# Designing a minibinder against the minor tail protein

Target, the minor tail protein: MADIVFPGVTAGGPIGQDYLPANYDLVLYKGDFFSMTITLKDAAQAPIDLTGYTAQCSIRPTVGSTEAYNATLTITPALGTVDVLFPSSVTATLTAGDYVWDFQLTQADGNVRTYFTGDVKVYGEVTTP

Starting minibinder: SPEVTPEFLEEAEREAREIKRQNPGARVNFIPIPDRRKNKKGEEEDVIIYIQIVEPEEGGGNQ

Here is the predicted structure of the unmutated complex.
Amino acid sequence: MADIVFPGVTAGGPIGQDYLPANYDLVLYKGDFFSMTITLKDAAQAPIDLTGYTAQCSIRPTVGSTEAYNATLTITPALGTVDVLFPSSVTATLTAGDYVWDFQLTQADGNVRTYFTGDVKVYGEVTTP
Amino acid sequence: SPEVTPEFLEEAEREAREIKRQNPGARVNFIPIPDRRKNKKGEEEDVIIYIQIVEPEEGGGNQ
């Protein structure tokens, strides 16, 4: 059965708070790639056309850190999808521990919205290449 | 404030089941997110969009 997660902000939320990011936590293994596919749909479950959009996804030790680990992003606009990949070459540079991440879309008009933020738990590898 | 209908839930569960049938071990999440979008009259209105996140088994997981 699929998991359905509702945003945690409800009181006073629709006006002035509609754009708060949802929480989504990740688990990574140092040296292993990590991927996920994000699809945006309207209320009729039709894909939202992402023509002119760009995407950004980073892992950082803390909010505001200059140290950043960036995903490779592939947008398929007609399908409303963003494929997010942290390649093994990137995850190999992480130190095991706790990080934060977010996922943003930049619309064609240049407006940015953060859709997800959360914690990242990075586990250390036993075998090194 | 979420406008999640029984019809939406049934459709989302059918889609998730098909994804898992094609990709055993994948994790599928549907996340309703408030948004503001222009209606047919050009007015801003509050809507719910739905974000599907699929994590293949080998690419990590949500804990």

All structures and outcomes here are predictions, and none rests on a binding measurement.

## 1. What does V28M do in the binder's first strand?

It is predicted to impair binding. Binder Val28 only grazes target Asp3, and methionine merely brushes Ile4 and Val5 instead. Other contacts rearrange, with binder Pro32 trading target Phe6 for Val9, but none clearly explains the decline. Val28 stays.

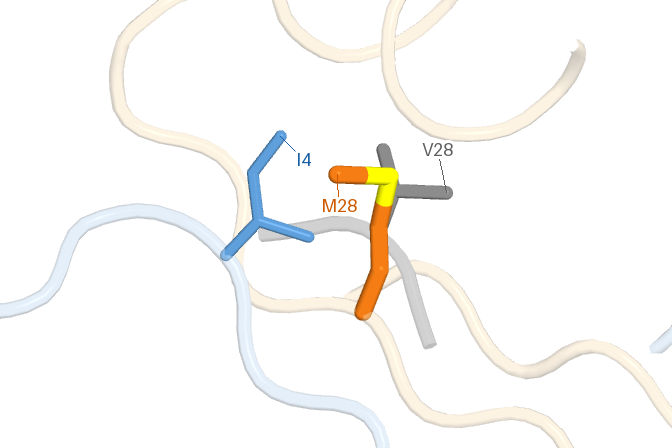
V28M beside target Ile4, with the old side chain gray, the new one orange and target residues blue. Dashes in these pictures mark polar contacts in a single prediction; the discussion ignores those that don't recur across predictions.

## 2. How does the binder fare with Q52W and G61Y?

The variant performs about the same in silico, so neither edit is kept. Position 52, in the binder's second strand, hydrogen-bonds to target Thr39 backbone to backbone. Tryptophan preserves that link and also leans on target Lys41, without evident benefit. Binder loop position 61 makes no lasting contact as glycine or tyrosine.

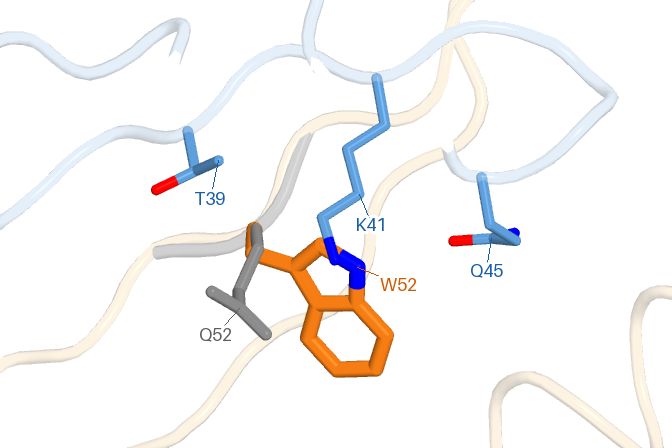
Q52W with target Thr39, Lys41 and Gln45.

## 3. What follows from E11L with I53F?

Binding is predicted to be severely impaired, and both edits are dropped. Glu11, in the binder's helix, rests against target Gln45, while second-strand Ile53 nestles among target Tyr24, Met36 and Phe116. The variant cannot be placed reliably, so its contacts are unknown. A rigid ring may crowd the isoleucine's site, though the helix edit could also be responsible.

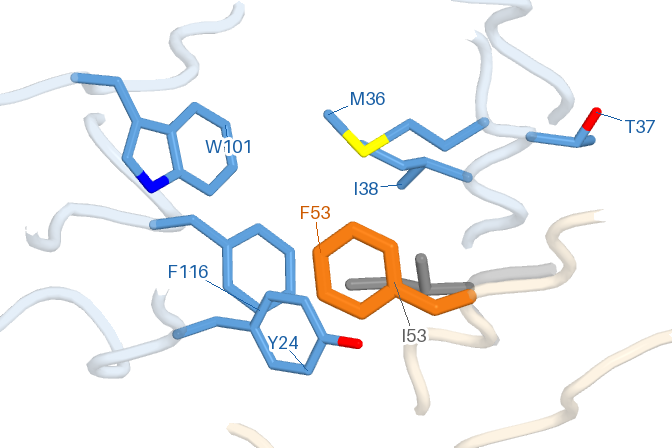
I53F among target Tyr24, Met36, Ile38 and Phe116.

## 4. What happens with I49E and I53Q?

This variant underperforms heavily in silico and is set aside. Both isoleucines of the binder's second strand cover hydrophobic surface: Ile49 meets target Ile48 and Tyr115, and Ile53 meets Tyr24, Met36 and Phe116. No dependable complex emerges with the replacements. Burying polar groups here would probably be costly, but the two effects cannot be separated.

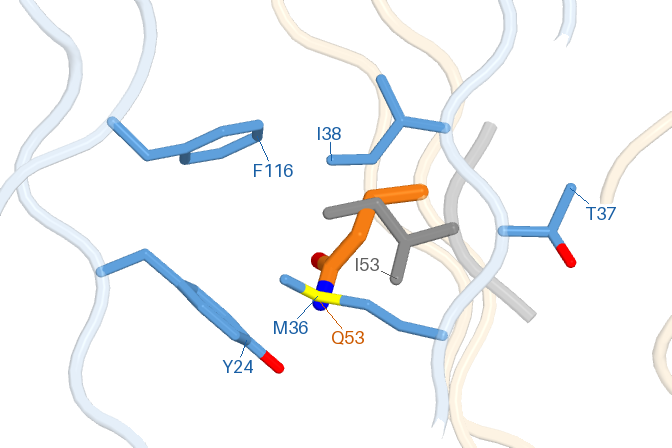
I53Q with target Tyr24, Met36 and Phe116.

## 5. Does P2V matter, near the binder's N-terminus?

Predicted binding is essentially unchanged. Binder Pro2 has no stable partner, whereas valine forms a backbone hydrogen bond with target Ile15. Unlike proline, valine has a backbone NH to offer, but a bond between flexible loops may be worth little. The edit is not adopted.

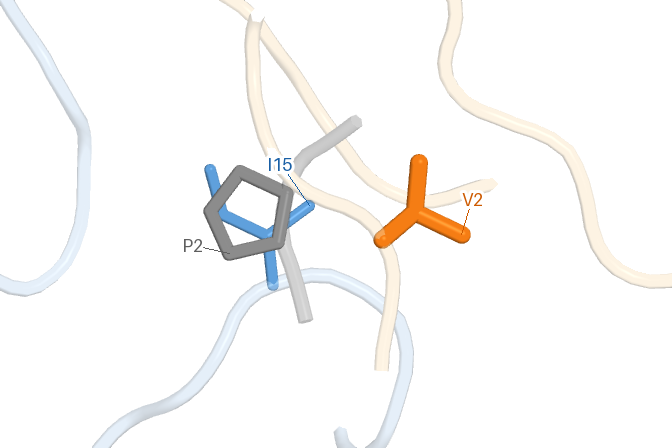
P2V near target Ile15, with the old binder laid onto the new pose.

## 6. What is the effect of Q52S and E58Y?

The variant is roughly level with the best design so far in silico, and neither edit is retained. Binder Ser52 keeps the backbone bond to target Thr39, as tryptophan did, suggesting latitude in side-chain size. In the binder's tail, Glu58 has no regular contact, and tyrosine reaches target Val27 to no apparent advantage.

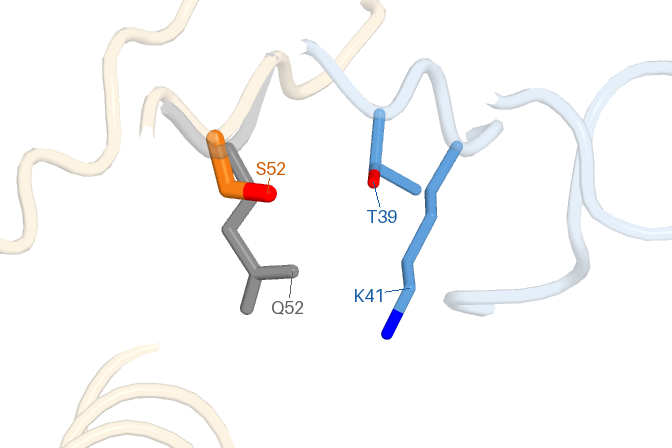
Q52S beside target Thr39 and Lys41.

## 7. How do N29L and I49W affect the complex?

Together they are predicted to impair binding, so both are discarded. In the binder's first strand, Leu29 still touches target Tyr24 and adds Val5, but cannot make asparagine's hydrogen bond to Tyr24. Binder Trp49 keeps target Tyr115 and exchanges Ile48 for Leu40. Either the missing bond or the extra bulk could be the cause.

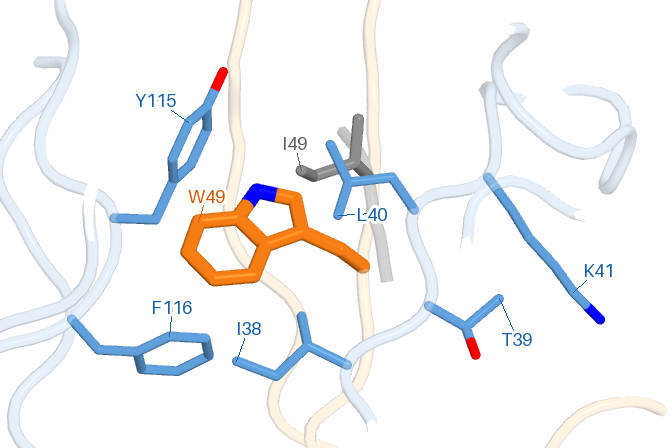
I49W near target Leu40 and Tyr115, with the old binder superposed on the new pose.

## 8. What comes of combining P2V, F30V and Y50F?

The combination outperforms the starting design in silico and becomes the best design so far. Binder Val2 again bonds to the backbone of target Ile15. First-strand Val30 retains the backbone bond to target Val5, loses the one to Asp3, and lies against Phe6 instead of Ile4. Second-strand Phe50 keeps its backbone bond to target Lys41 and its contact with Ala43, but leaves Asp42.

Binder Val4 also picks up target Val9, Gly12 and Ile15, so the target's N-terminal loop may fit better. P2V alone was neutral, and no single edit can be credited.

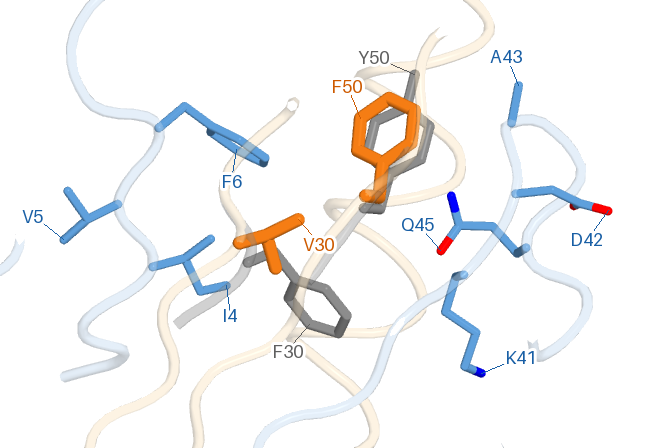
Y50F and F30V with target Ile4, Val5, Phe6, Lys41, Asp42 and Ala43.

## 9. What does D35E change in the binder's first strand?

This edit is predicted to improve binding and is carried forward. Binder Asp35 forms a salt bridge with target Arg113. Glutamate preserves it and also lies against target Tyr115 and hydrogen-bonds to it, probably because the extra methylene brings both partners within reach. The gain comes even as binder Val2 and Val4 lose their backbone bonds to target Ile15 and Gly12.

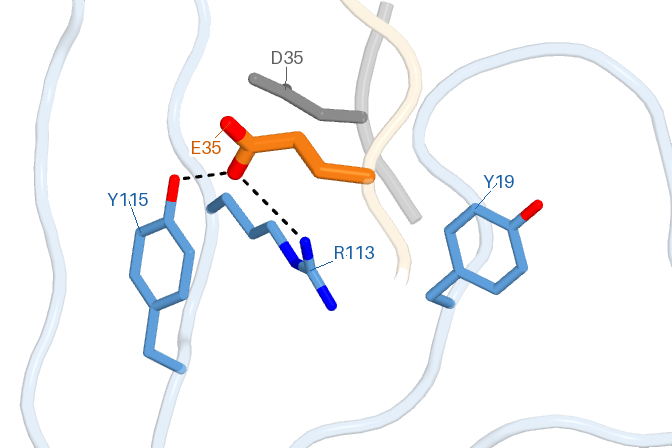
D35E with target Tyr19, Arg113 and Tyr115.

## 10. Where do P34V and I51Y take the design?

The variant falls far behind in silico, and neither edit survives. Pro34, in the binder's first strand, touches target Val9 and Tyr19, and its backbone hydrogen-bonds to Arg113. Second-strand Ile51 sits among target Leu40, Tyr115 and Phe116. The new binder's placement is too uncertain to read. Tyrosine may overfill that hydrophobic site, or losing proline may loosen the local backbone.

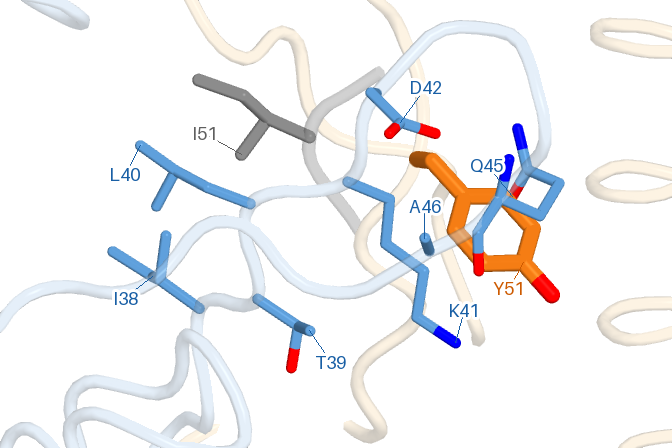
I51Y near target Ile38, Leu40 and Lys41, with the variant laid onto the earlier design's pose.

## 11. What results from E15R and E35Q?

The pair outperforms the best design so far in silico, and both edits are kept. In the binder's helix, Glu15 forms a salt bridge with target Lys41. Arginine instead hydrogen-bonds to the backbone of target Asp42 and Ala43, while still touching Gln45. Binder Gln35 gives up its salt bridge but hydrogen-bonds to target Arg113 and Tyr115. Arginine's long reach and hydrogen-bond donors plausibly suit the target loop's carbonyls, although its effect is not isolated.

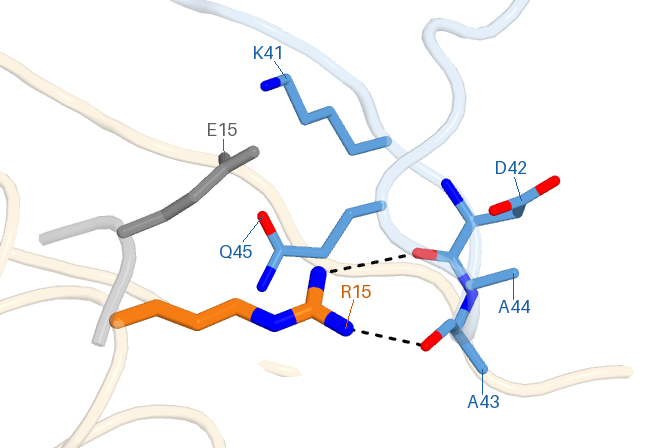
E15R with target Lys41, Asp42, Ala43 and Gln45.

## 12. How does the binder respond to Q35V and R37A?

Little changes in predicted binding, and the edits are not taken up. Binder Val35 cannot make glutamine's hydrogen bonds to target Arg113 and Tyr115, while alanine replaces a first-strand arginine that only skims target Asp42 and Ile48. The binder repositions, and both new residues meet target Phe6. That hydrophobic contact may offset the lost bonds.

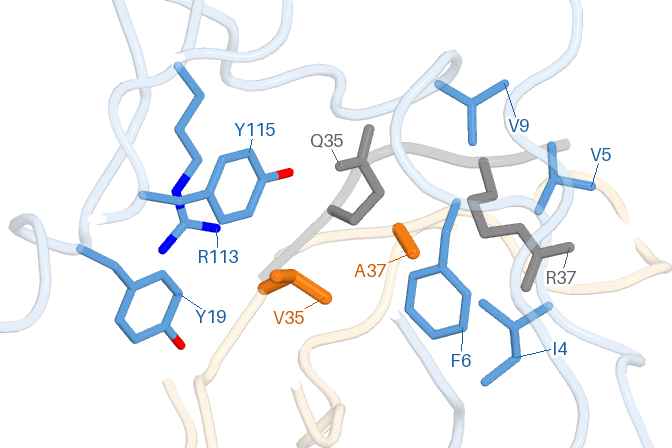
Q35V and R37A with target Phe6, Arg113 and Tyr115.

## 13. What do S1T, F50L and Q52M do together?

They are predicted to impair binding sharply, and all are rejected. Binder Ser1 hardly reaches target Gly12 and Gly13. Binder Phe50 and Gln52 pair with the backbone of target Lys41 and Thr39, with Phe50 also touching Ala43. No trustworthy arrangement is found for the variant. Since position 52 tolerated tryptophan and serine, losing the ring at 50 is a reasonable suspect, though unproven.

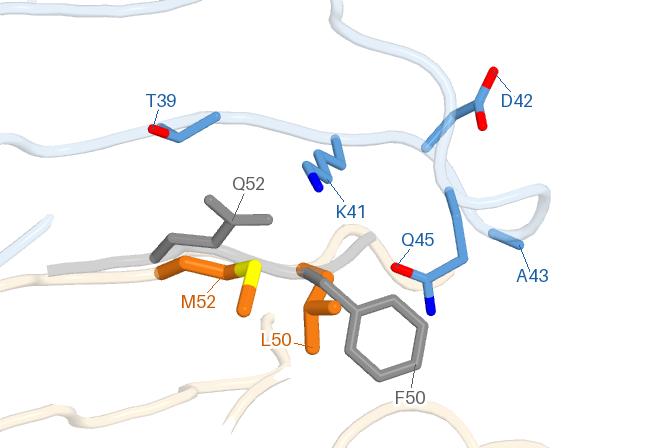
Q52M and F50L with target Thr39, Lys41 and Ala43.

## 14. What about Q35F with R37D?

In silico, this variant underperforms by a wide margin and is abandoned. Binder Phe35 lies against target Tyr115 but loses glutamine's hydrogen bonds. Binder Asp37, replacing the loosely engaged arginine, forms a salt bridge with target Arg113 and a hydrogen bond with Tyr115. The binder shifts, and its Gln52 loses side-chain contact with target Thr39. Recovering these polar partners from another position may strain the overall fit.

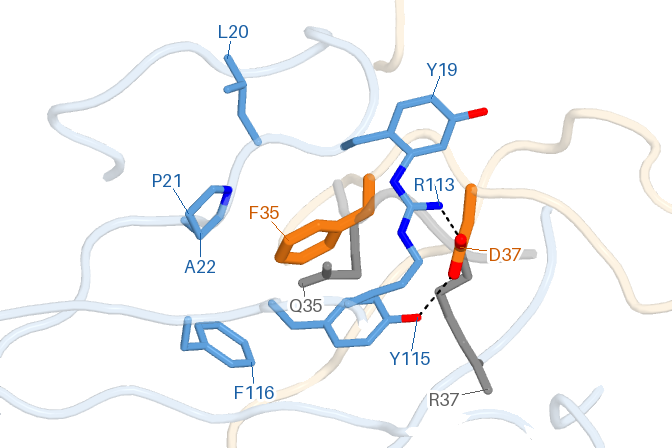
Q35F and R37D near target Arg113 and Tyr115, with the old binder laid onto the new pose.

## 15. How do R15W, Q35Y and I53Q play out?

A large loss of binding is predicted, so none is kept. Binder Trp15 loses arginine's bonds to the target loop and only grazes Thr39 and Lys41. Binder Tyr35 touches target Tyr115 without glutamine's hydrogen bonds. Binder Gln53 bonds to target Tyr24 and contacts Phe34 and Met36, but leaves Phe116. The whole binder moves, and any of these losses could contribute.

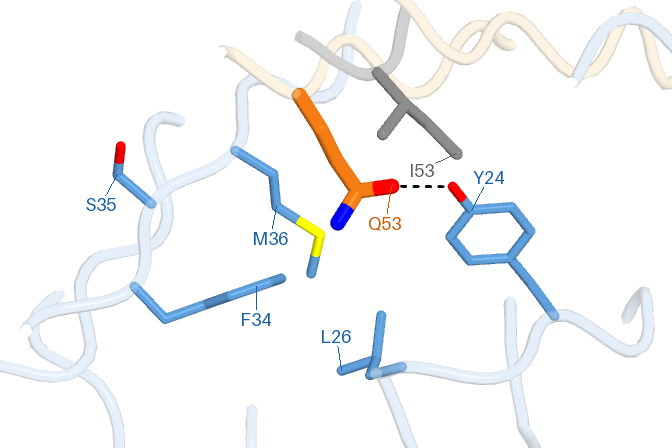
I53Q with target Tyr24, Phe34 and Met36, with the old binder superposed on the new pose.

## 16. What is the result of Q35E and F50Y?

The variant outperforms the best design so far in silico, and both edits are adopted. Binder Glu35 regains the salt bridge with target Arg113, keeps the hydrogen bond to Tyr115 and settles against that ring. Binder Tyr50 meets target Lys41 and Ala43 just as phenylalanine did, and Val2 gains a backbone hydrogen bond to target Tyr19. The restored charge is the likelier explanation, though both edits came together.

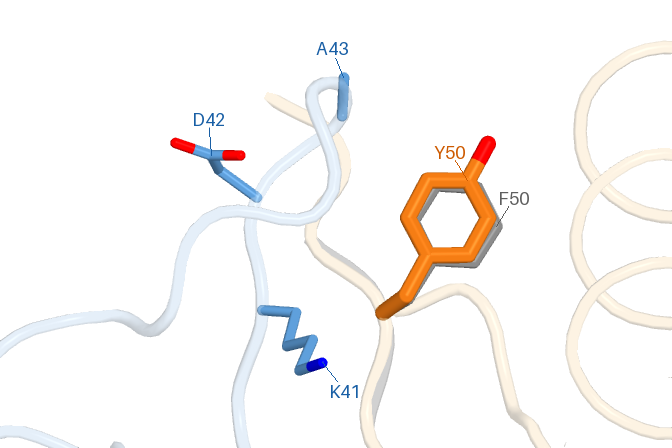
F50Y beside target Lys41, Asp42 and Ala43.

## What this target wants from a binder

The best design overall comes from variant 16: SVEVTPEFLEEAERRAREIKRQNPGARVNVIPIPERRKNKKGEEEDVIIYIQIVEPEEGGGNQ

It carries P2V, E15R, F30V and D35E, is modelled with a confident interface, and far outperforms the starting design in silico.

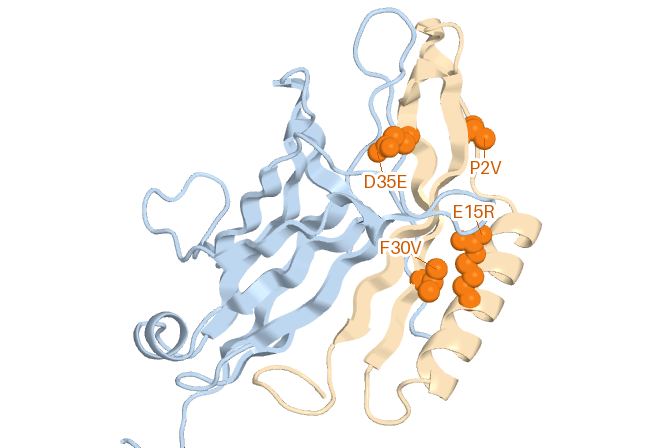
The final complex, with the target pale blue, the binder pale orange and side chains that differ from the start as orange spheres.

The predictions favor a binder strand whose positions 50, 52 and 54 pair with the backbone of target Lys41, Thr39 and Thr37. They favor an aromatic ring at 50, while 52 accepts varied sizes. Isoleucines at binder positions 49, 51 and 53 cover the hydrophobic surface formed by target Tyr24, Met36, Leu40, Ile48, Tyr115 and Phe116.

Around this core, the predictions favor glutamate at binder position 35 for target Arg113 and Tyr115, and arginine at 15 for the backbone of target Asp42 and Ala43. They also support keeping binder Asn29 bonded to target Tyr24, and binder Pro34 against target Tyr19.

They argue against polar or aromatic replacements for the three isoleucines and against rings at binder position 35, although these were only tried alongside other edits. Methionine at 28 is also disfavored, and extra contacts from the binder's ends bring little predicted benefit on their own.